Engineer: A leucine juts from a helix of our target, a response regulator from Comamonadaceae, and a 65-residue minibinder is modelled against it.

The target sequence is: SGERPYRILVVEDSFLVVTLLEEIFEGLGWLFVGPATRVVDALDLARTGDFDAALLDVNLNGEMSWEVARVLAERGVPFVFSTGYNMKTVLPADLSGTAVISKPFRISDVADKIRETIAIRRAGK

The starting binder is: MLDLKEEFRRAFFELARAKSPEEREEKRRRYRRILARVQEDKGVSEEDKEVARLLADYIEEKVSQ

Predicted starting complex, target first:
């Protein structure tokens, strides 16, 4: 109960997925940053925004979110990719170690993966 | 102008925030009608229909407690 609420950047173009994430974050007491529905808007937030981690849709309205991920990696901000159901997505080599969650999400899986990714980043310092 | 997915989102949160048994039942009936419309709408992707069903399972469990 002494932890500050996480601020999570959400890069996602599906309105209903955003709705699910809003409910998840409300239940956890986490702060929802975004959503960014286009890569250009996500890049603006990724370069300068104040958040603890990000959840990135791999295919954002027909654009891949690779550059957003690279900006976050350069800033040392942990992130998790989300992919569409049954999509076989090959991550670029420089991003191949990134955690990935498949849609549709289970509520506990999203929260646990984000917590895990933050913990790994903080422990590796 | 609201589209069907926005109507669904509003119905979802209205049900989640209902304060009395009578209001909850009213919002549940409306919510279920809108969910059925989402499931049959050709403009809603199959992925979004699956997310709508996940949201429906979540809210039904939450309000039944």
């Amino acid at each position: 109960s002494g932890e500050r609420p996480y601020r999570i950047l959400v890069v996602e173009d599906s309105f209903l997925v955003v709705t699910l994430l809003e409910e998840i974050f409300e239940g956890l007491g986490w702060l929802f940053v975004g959503p960014a529905t286009r890569v250009v808007d996500a890049l603006d937030l990724a370069r300068t925004g104040d958040f603890d981690a990000a959840l990135l849709d791999v295919n954002l309205n027909g654009e891949m979110s690779w550059e957003v991920a690279r900006v976050l990696a350069e800033r040392g901000v942990p992130f998790v990719f989300s992919t569409g159901y049954n999509m076989k997505t090959v991550l670029p080599a420089d991003l191949s170690g990134t955690a990935v969650i498949s849609k549709p999400f289970r509520i506990s899986d999203v929260a646990d993966k984000i917590r895990e990714t933050i913990a790994i980043r903080r422990a590796g310092k | 102008m609201l589209d069907l997915k926005e109507e669904f989102r509003r119905a979802f949160f209205e049900l989640a925030r209902a304060k009395s048994p009578e209001e909850r039942e009213e919002k549940r009936r409306r919510y279920r009608r809108i969910l059925a419309r989402v499931q049959e709408d050709k403009g809603v992707s199959e992925e979004d229909k699956e997310v709508a069903r996940l949201l429906a399972d979540y809210i039904e469990e939450k309000v039944s407690q």

Analyst: That is target L16, on a helix that also presents F15, T19, L20 and E23 to binder helices 1 and 3. Every structure here is predicted, and each effect comes from comparing computed interfaces, not from measurement.

Engineer: Is F8Y, in binder helix 1, harmful or helpful to the complex?

Analyst: Helpful, by prediction, so it enters the running best. The phenylalanine rests on target L16, while the tyrosine also reaches F15 and T19. That broader coverage may outweigh the hydrogen bond lost between binder R9 and target T19.

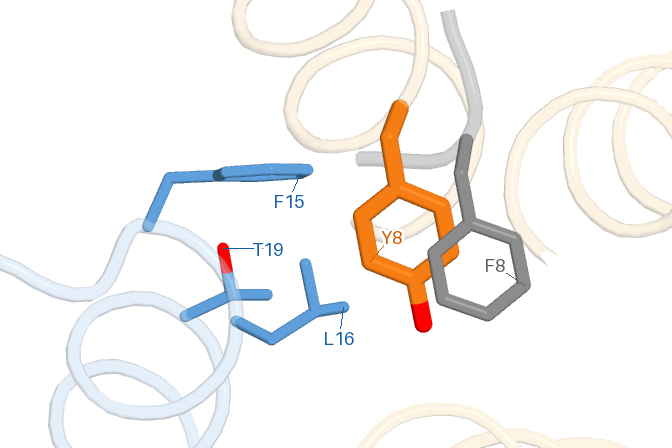
F8Y beside target F15, L16 and T19, with the old side chain gray, the new one orange and target residues blue. The close-ups each come from a single predicted structure, whose polar contacts are dashed; the text counts only contacts that most of the models share.

Engineer: Could E50F, in helix 3, weaken the interaction?

Analyst: Yes, it is predicted to, so E50 stays. The glutamate lies against target P104, whereas the ring meets Y85 instead. Binder Y8 loses target T19 and binder A52 loses target L16, suggesting a cost along the target helix.

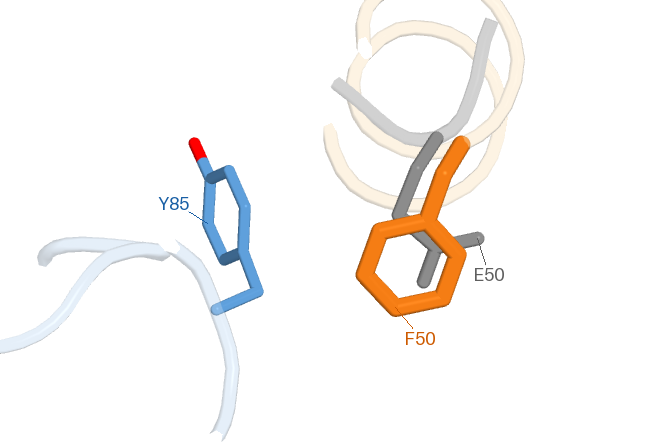
E50F near target Y85, with the old binder laid onto the new pose.

Engineer: Is binding better after L54I and L55V in helix 3, or not?

Analyst: Better, yes, as modelled, and both carry forward. Position 54 goes from grazing target F105 to resting on P104. The shorter V55 keeps target L20 but gives up T19, while binder Y58 gains target L20 and loses its hydrogen bond to E23. Neither substitution can be credited alone.

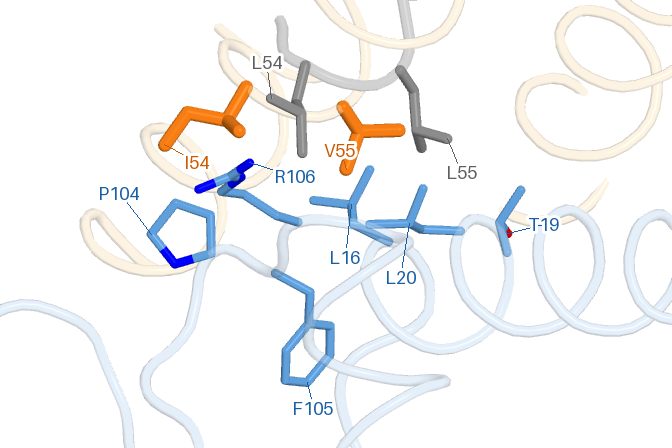
L54I and L55V with target L16, T19, L20, P104, F105 and R106.

Engineer: Are E50A, V51A and D57E, all in helix 3, harmful or helpful?

Analyst: Harmful, the prediction says, so they are dropped. A50 picks up target Y85, but binder E47 loses its hydrogen bond to that residue's backbone, a possible cost. Position 51 still only skims target L16 and V17, and 57 has no stable contact either way.

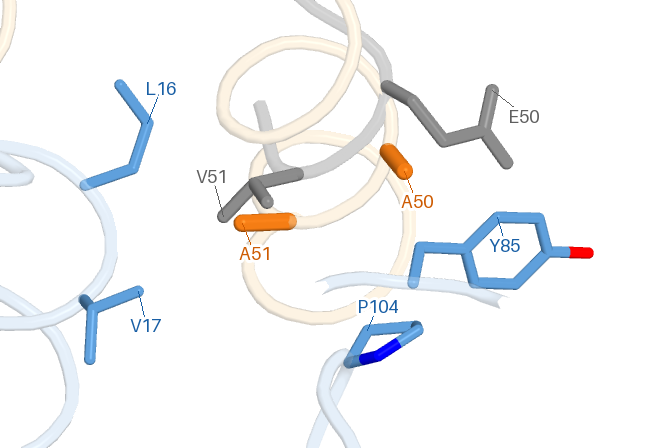
E50A and V51A with target L16, V17, Y85 and P104.

Engineer: Could E40A, in helix 2, weaken the interaction?

Analyst: Unlikely; it is expected to stay similar, and the running best stands. Neither side chain holds a target contact, which probably explains the indifference, although binder E50 now meets target Y85.

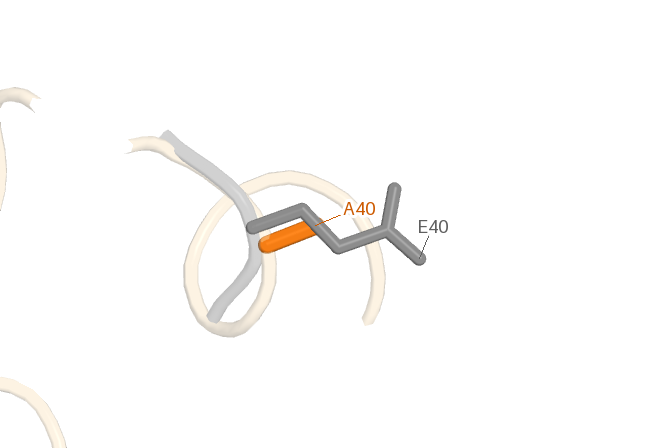
E40A, with no target residue close enough to draw.

Engineer: Is binding better after E50A with V55L, or not?

Analyst: It's predicted to be worse, so neither is kept. A50 meets target P104 and the restored leucine regains T19, but binder A52 and Y58 lose target L16 and L20 respectively. Those hydrophobic losses may outweigh the gains.

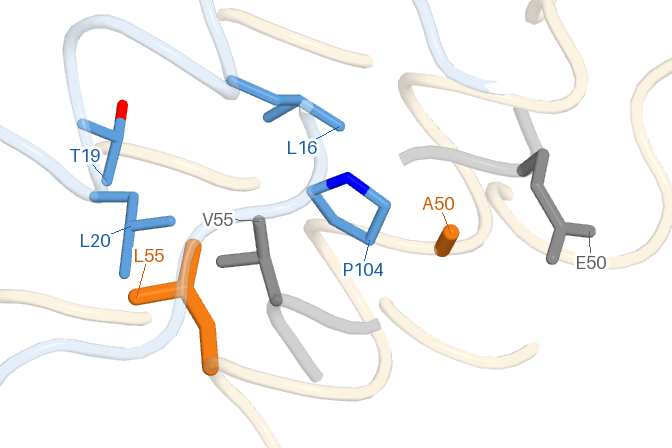
E50A and V55L with target L16, T19, L20 and P104.

Engineer: Is the charge reversal E6R, in helix 1, harmful or helpful?

Analyst: Neither; it is computed as roughly neutral and is not adopted. Neither residue engages the target steadily in this pose. Binder R9 regains its hydrogen bond to target T19, without evident benefit.

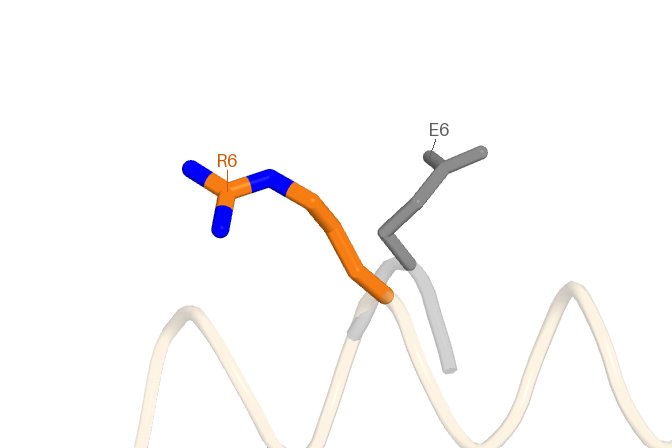
E6R, with no target residue near enough to show.

Engineer: Could A16Q in helix 1, with E47L in helix 3, weaken the interaction?

Analyst: Yes, severely by prediction, and both are discarded. Binder A16 sits just within reach of target E23, and binder E47 hydrogen-bonds to the target's Y85 backbone. Glutamine might crowd the interface, and a leucine side chain cannot make that bond, but the variant has no reliable placement to check either idea.

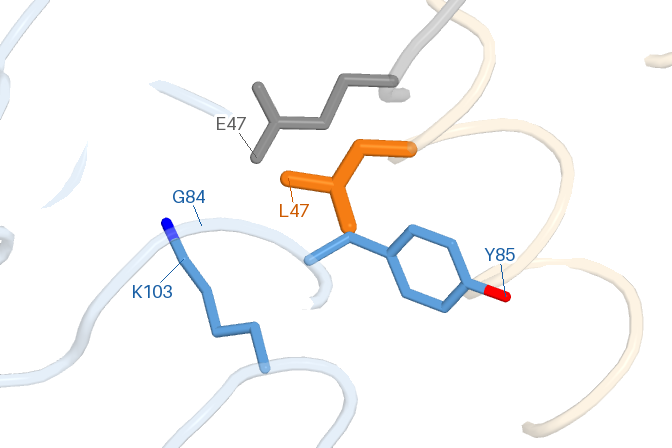
E47L with target G84, Y85 and K103.

Engineer: Is binding better after F12A, R17E and V55I, or not?

Analyst: Far worse, as modelled, so the running best stays. In helix 1, F12 covers target T19 and E23, and R17 forms a salt bridge with E23; in helix 3, V55 meets target L20. The new pose is uncertain, though removing a ring and facing acid with acid are both plausible costs.

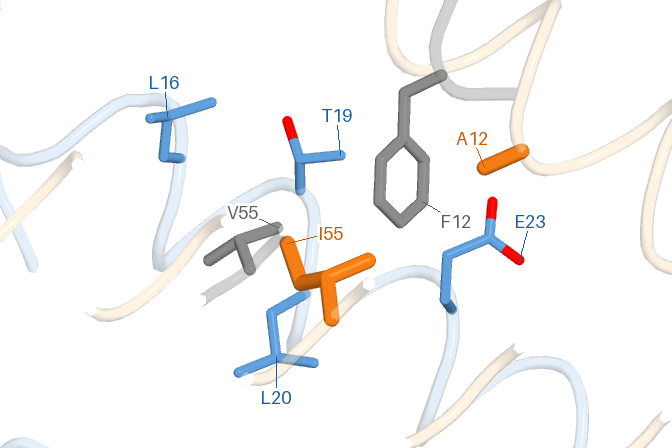
F12A and V55I with target L16, T19, L20 and E23.

Engineer: Are D48N and I54A, in helix 3, harmful or helpful?

Analyst: Roughly neutral in the prediction, and not carried forward. N48 preserves the hydrogen bond to target S14 while losing L16, and A54 still reaches target P104. In this pose, neither the charge at 48 nor the bulk at 54 seems essential.

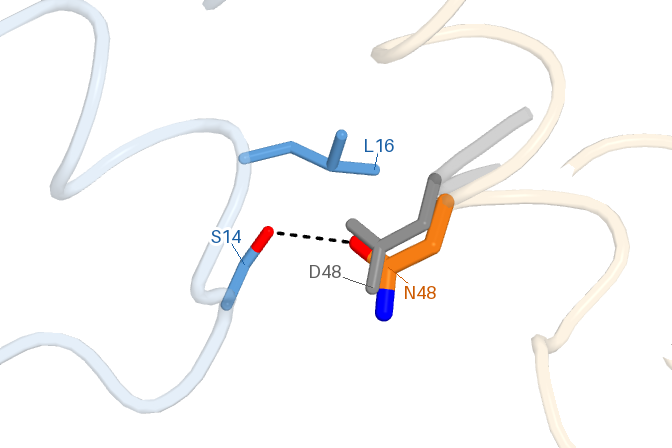
D48N with target S14 and L16.

Engineer: Could F13K, I54L and Y58M weaken the interaction?

Analyst: Yes, a large loss is predicted, and none is retained. Beforehand, binder F13 spans target T19, E22 and E23, binder I54 meets target P104, and binder Y58 covers target L20, E23 and I107. Losing two broad aromatic surfaces may be responsible, but the variant cannot be placed with confidence.

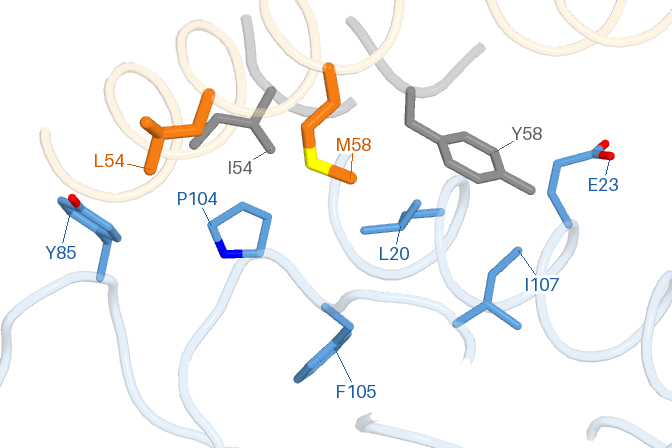
I54L and Y58M with target L20, E23, Y85, P104, F105 and I107.

Engineer: Is binding better after F12Y with A52I, or not?

Analyst: It's computed to be much worse, so this step is set aside. Binder F12 lies over target T19 and E23, and binder A52 against target L16. A branched isoleucine might not fit there, but without a trustworthy pose the blame cannot be assigned.

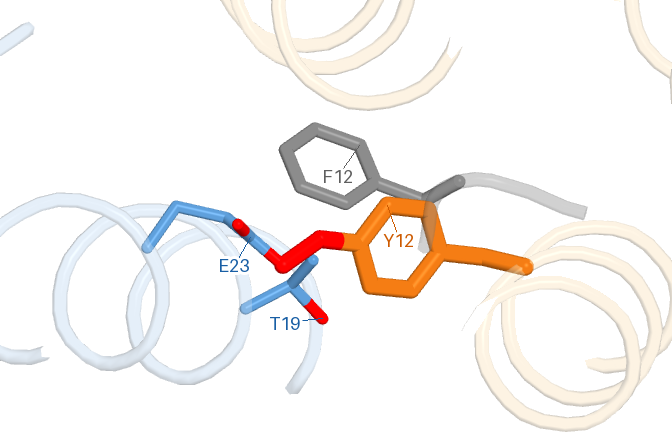
F12Y with target T19 and E23.

Engineer: Is V51A alone harmful or helpful?

Analyst: Harmful, by prediction, so the running best keeps valine. V51 only brushes target L16 and V17, whereas alanine settles against L16. However, binder E47 again loses its bond to the target's Y85 backbone, as in the earlier step containing V51A, which may be the cost.

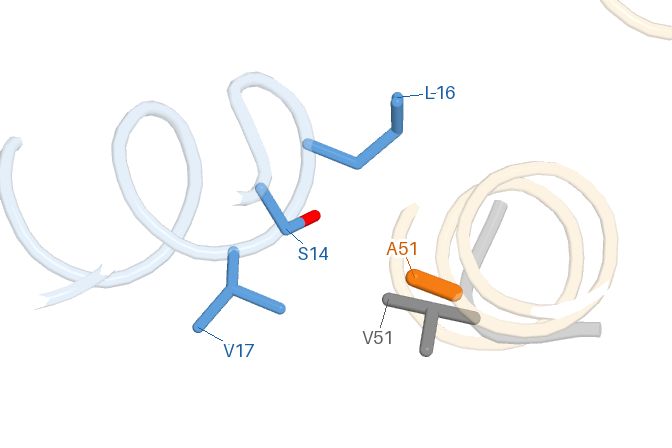
V51A with target S14, L16 and V17.

Engineer: Could E50A, V51A and V55L together weaken the interaction?

Analyst: Unlikely; they are expected to strengthen it, and all join the running best. The pose shifts, with A50 on target P104, A51 nestled among target L16, V17 and L20, and L55 extending from target L20 to T19 and E23. Binder E6 and R9 gain target F15, while binder Y8 loses it, and both Y8 and F12 leave target T19.

In the same background, V51A alone and the other two as a pair each fare worse, so the benefit belongs to the combination. Perhaps the small residues let helix 3 settle where the longer leucine fits.

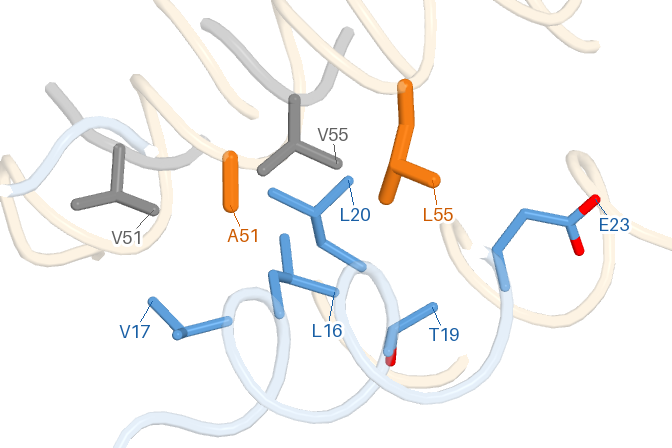
V51A and V55L with target L16, V17, T19, L20 and E23.

Engineer: Is binding better after E6R, F12Y and I34V, or not?

Analyst: Better, yes, in the model, and all three carry forward. Y12 keeps the ring's contact with target E23 and adds a hydrogen bond to it. Position 6 touches target F15 before and after, and 34, in helix 2, has no lasting contact. The new bond is an appealing explanation, but it is not isolated, and F12Y fares badly alongside A52I in the earlier background.

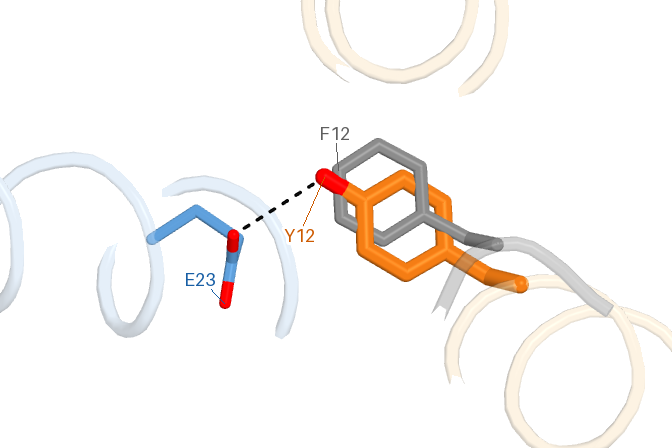
F12Y with target E23.

Engineer: Is E47A harmful or helpful?

Analyst: Neither, as computed, so E47 remains. In this pose it hydrogen-bonds to target S14 and forms a salt bridge with K103, but also sits near the target's acidic E12 and D57. Alanine merely grazes target S14 and V17, so lost attraction and relieved repulsion may cancel.

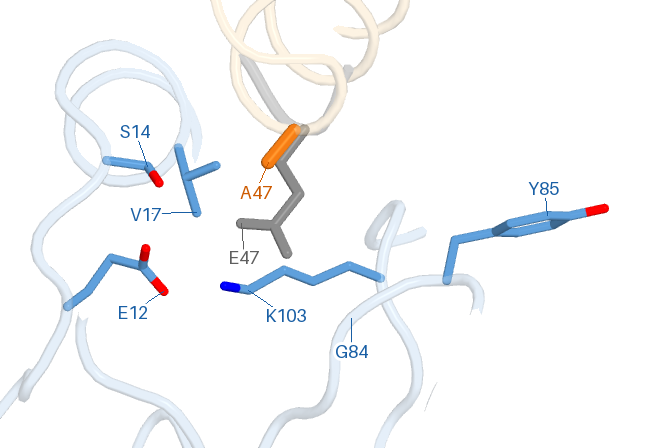
E47A with target E12, S14, V17, G84, Y85 and K103.

Engineer: Could Y12R, D48L and Y58E weaken the interaction?

Analyst: Yes, sharply by prediction, leaving the running best unchanged. Binder Y12 bonds to target E23, binder D48 to the backbone of target L16 and V17, and binder Y58 leans on target L20. Leucine cannot replace those backbone bonds and glutamate suits a hydrophobic partner poorly, though no dependable pose confirms either cause.

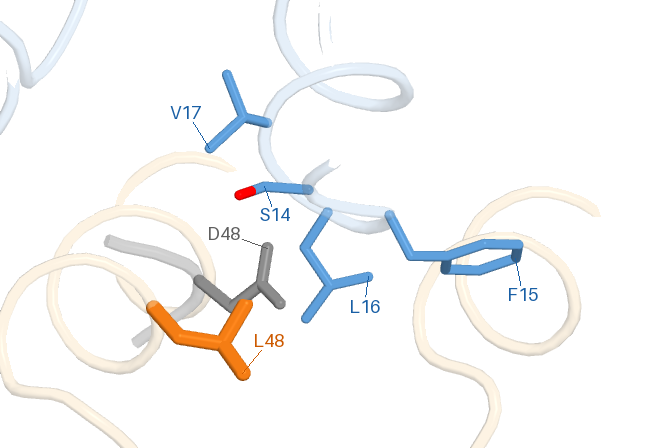
D48L with target S14, F15, L16 and V17, the variant laid onto the earlier design's pose.

Engineer: Which design comes out best overall?

Analyst: The one carrying E6R, F8Y, F12Y, I34V, E50A, V51A and L54I, with position 55 back to leucine. It is predicted to be far better than the start, with a confidently modelled interface.

Its sequence is: MLDLKREYRRAYFELARAKSPEEREEKRRRYRRVLARVQEDKGVSEEDKAAARILADYIEEKVSQ

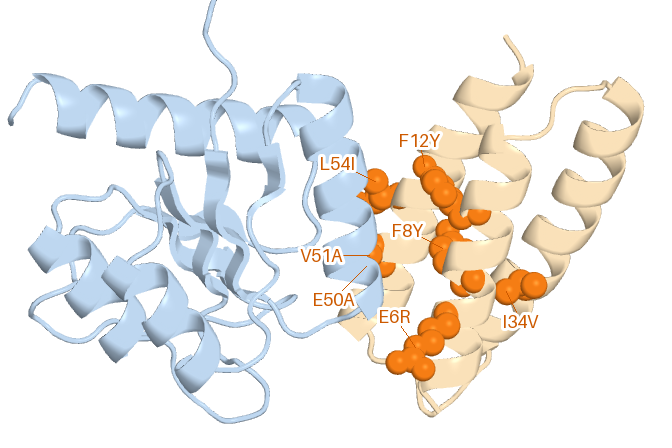
The whole final complex, with the target pale blue, the binder pale orange and side chains that differ from the start as orange spheres.

Engineer: What does this target want from a binder?

Analyst: The predictions favor covering its hydrophobic helix face and pairing with the polar edges. From binder helix 1, L2, K5, R6 and R9 surround target F15, and a tyrosine at 8 covers target L16. Binder R9 also bonds to target T19 and E22, while aromatics at 12 and 13 meet target E23, the tyrosine at 12 adding a hydrogen bond.

In helix 3, they favor alanines at 50 and 51 with leucine at 55, taken as a set, and I54 and Y58 against target L20. Position 48 appears to suit a small hydrogen-bond acceptor at the start of the target helix, while 47 tolerates alanine. They disfavor phenylalanine at 50 and the partial versions of that set tried here. The largest predicted losses accompany removing aromatics at 12, 13 or 58, enlarging binder A16 or A52, or putting leucine at 47 or 48, though each of those warnings comes from combined substitutions.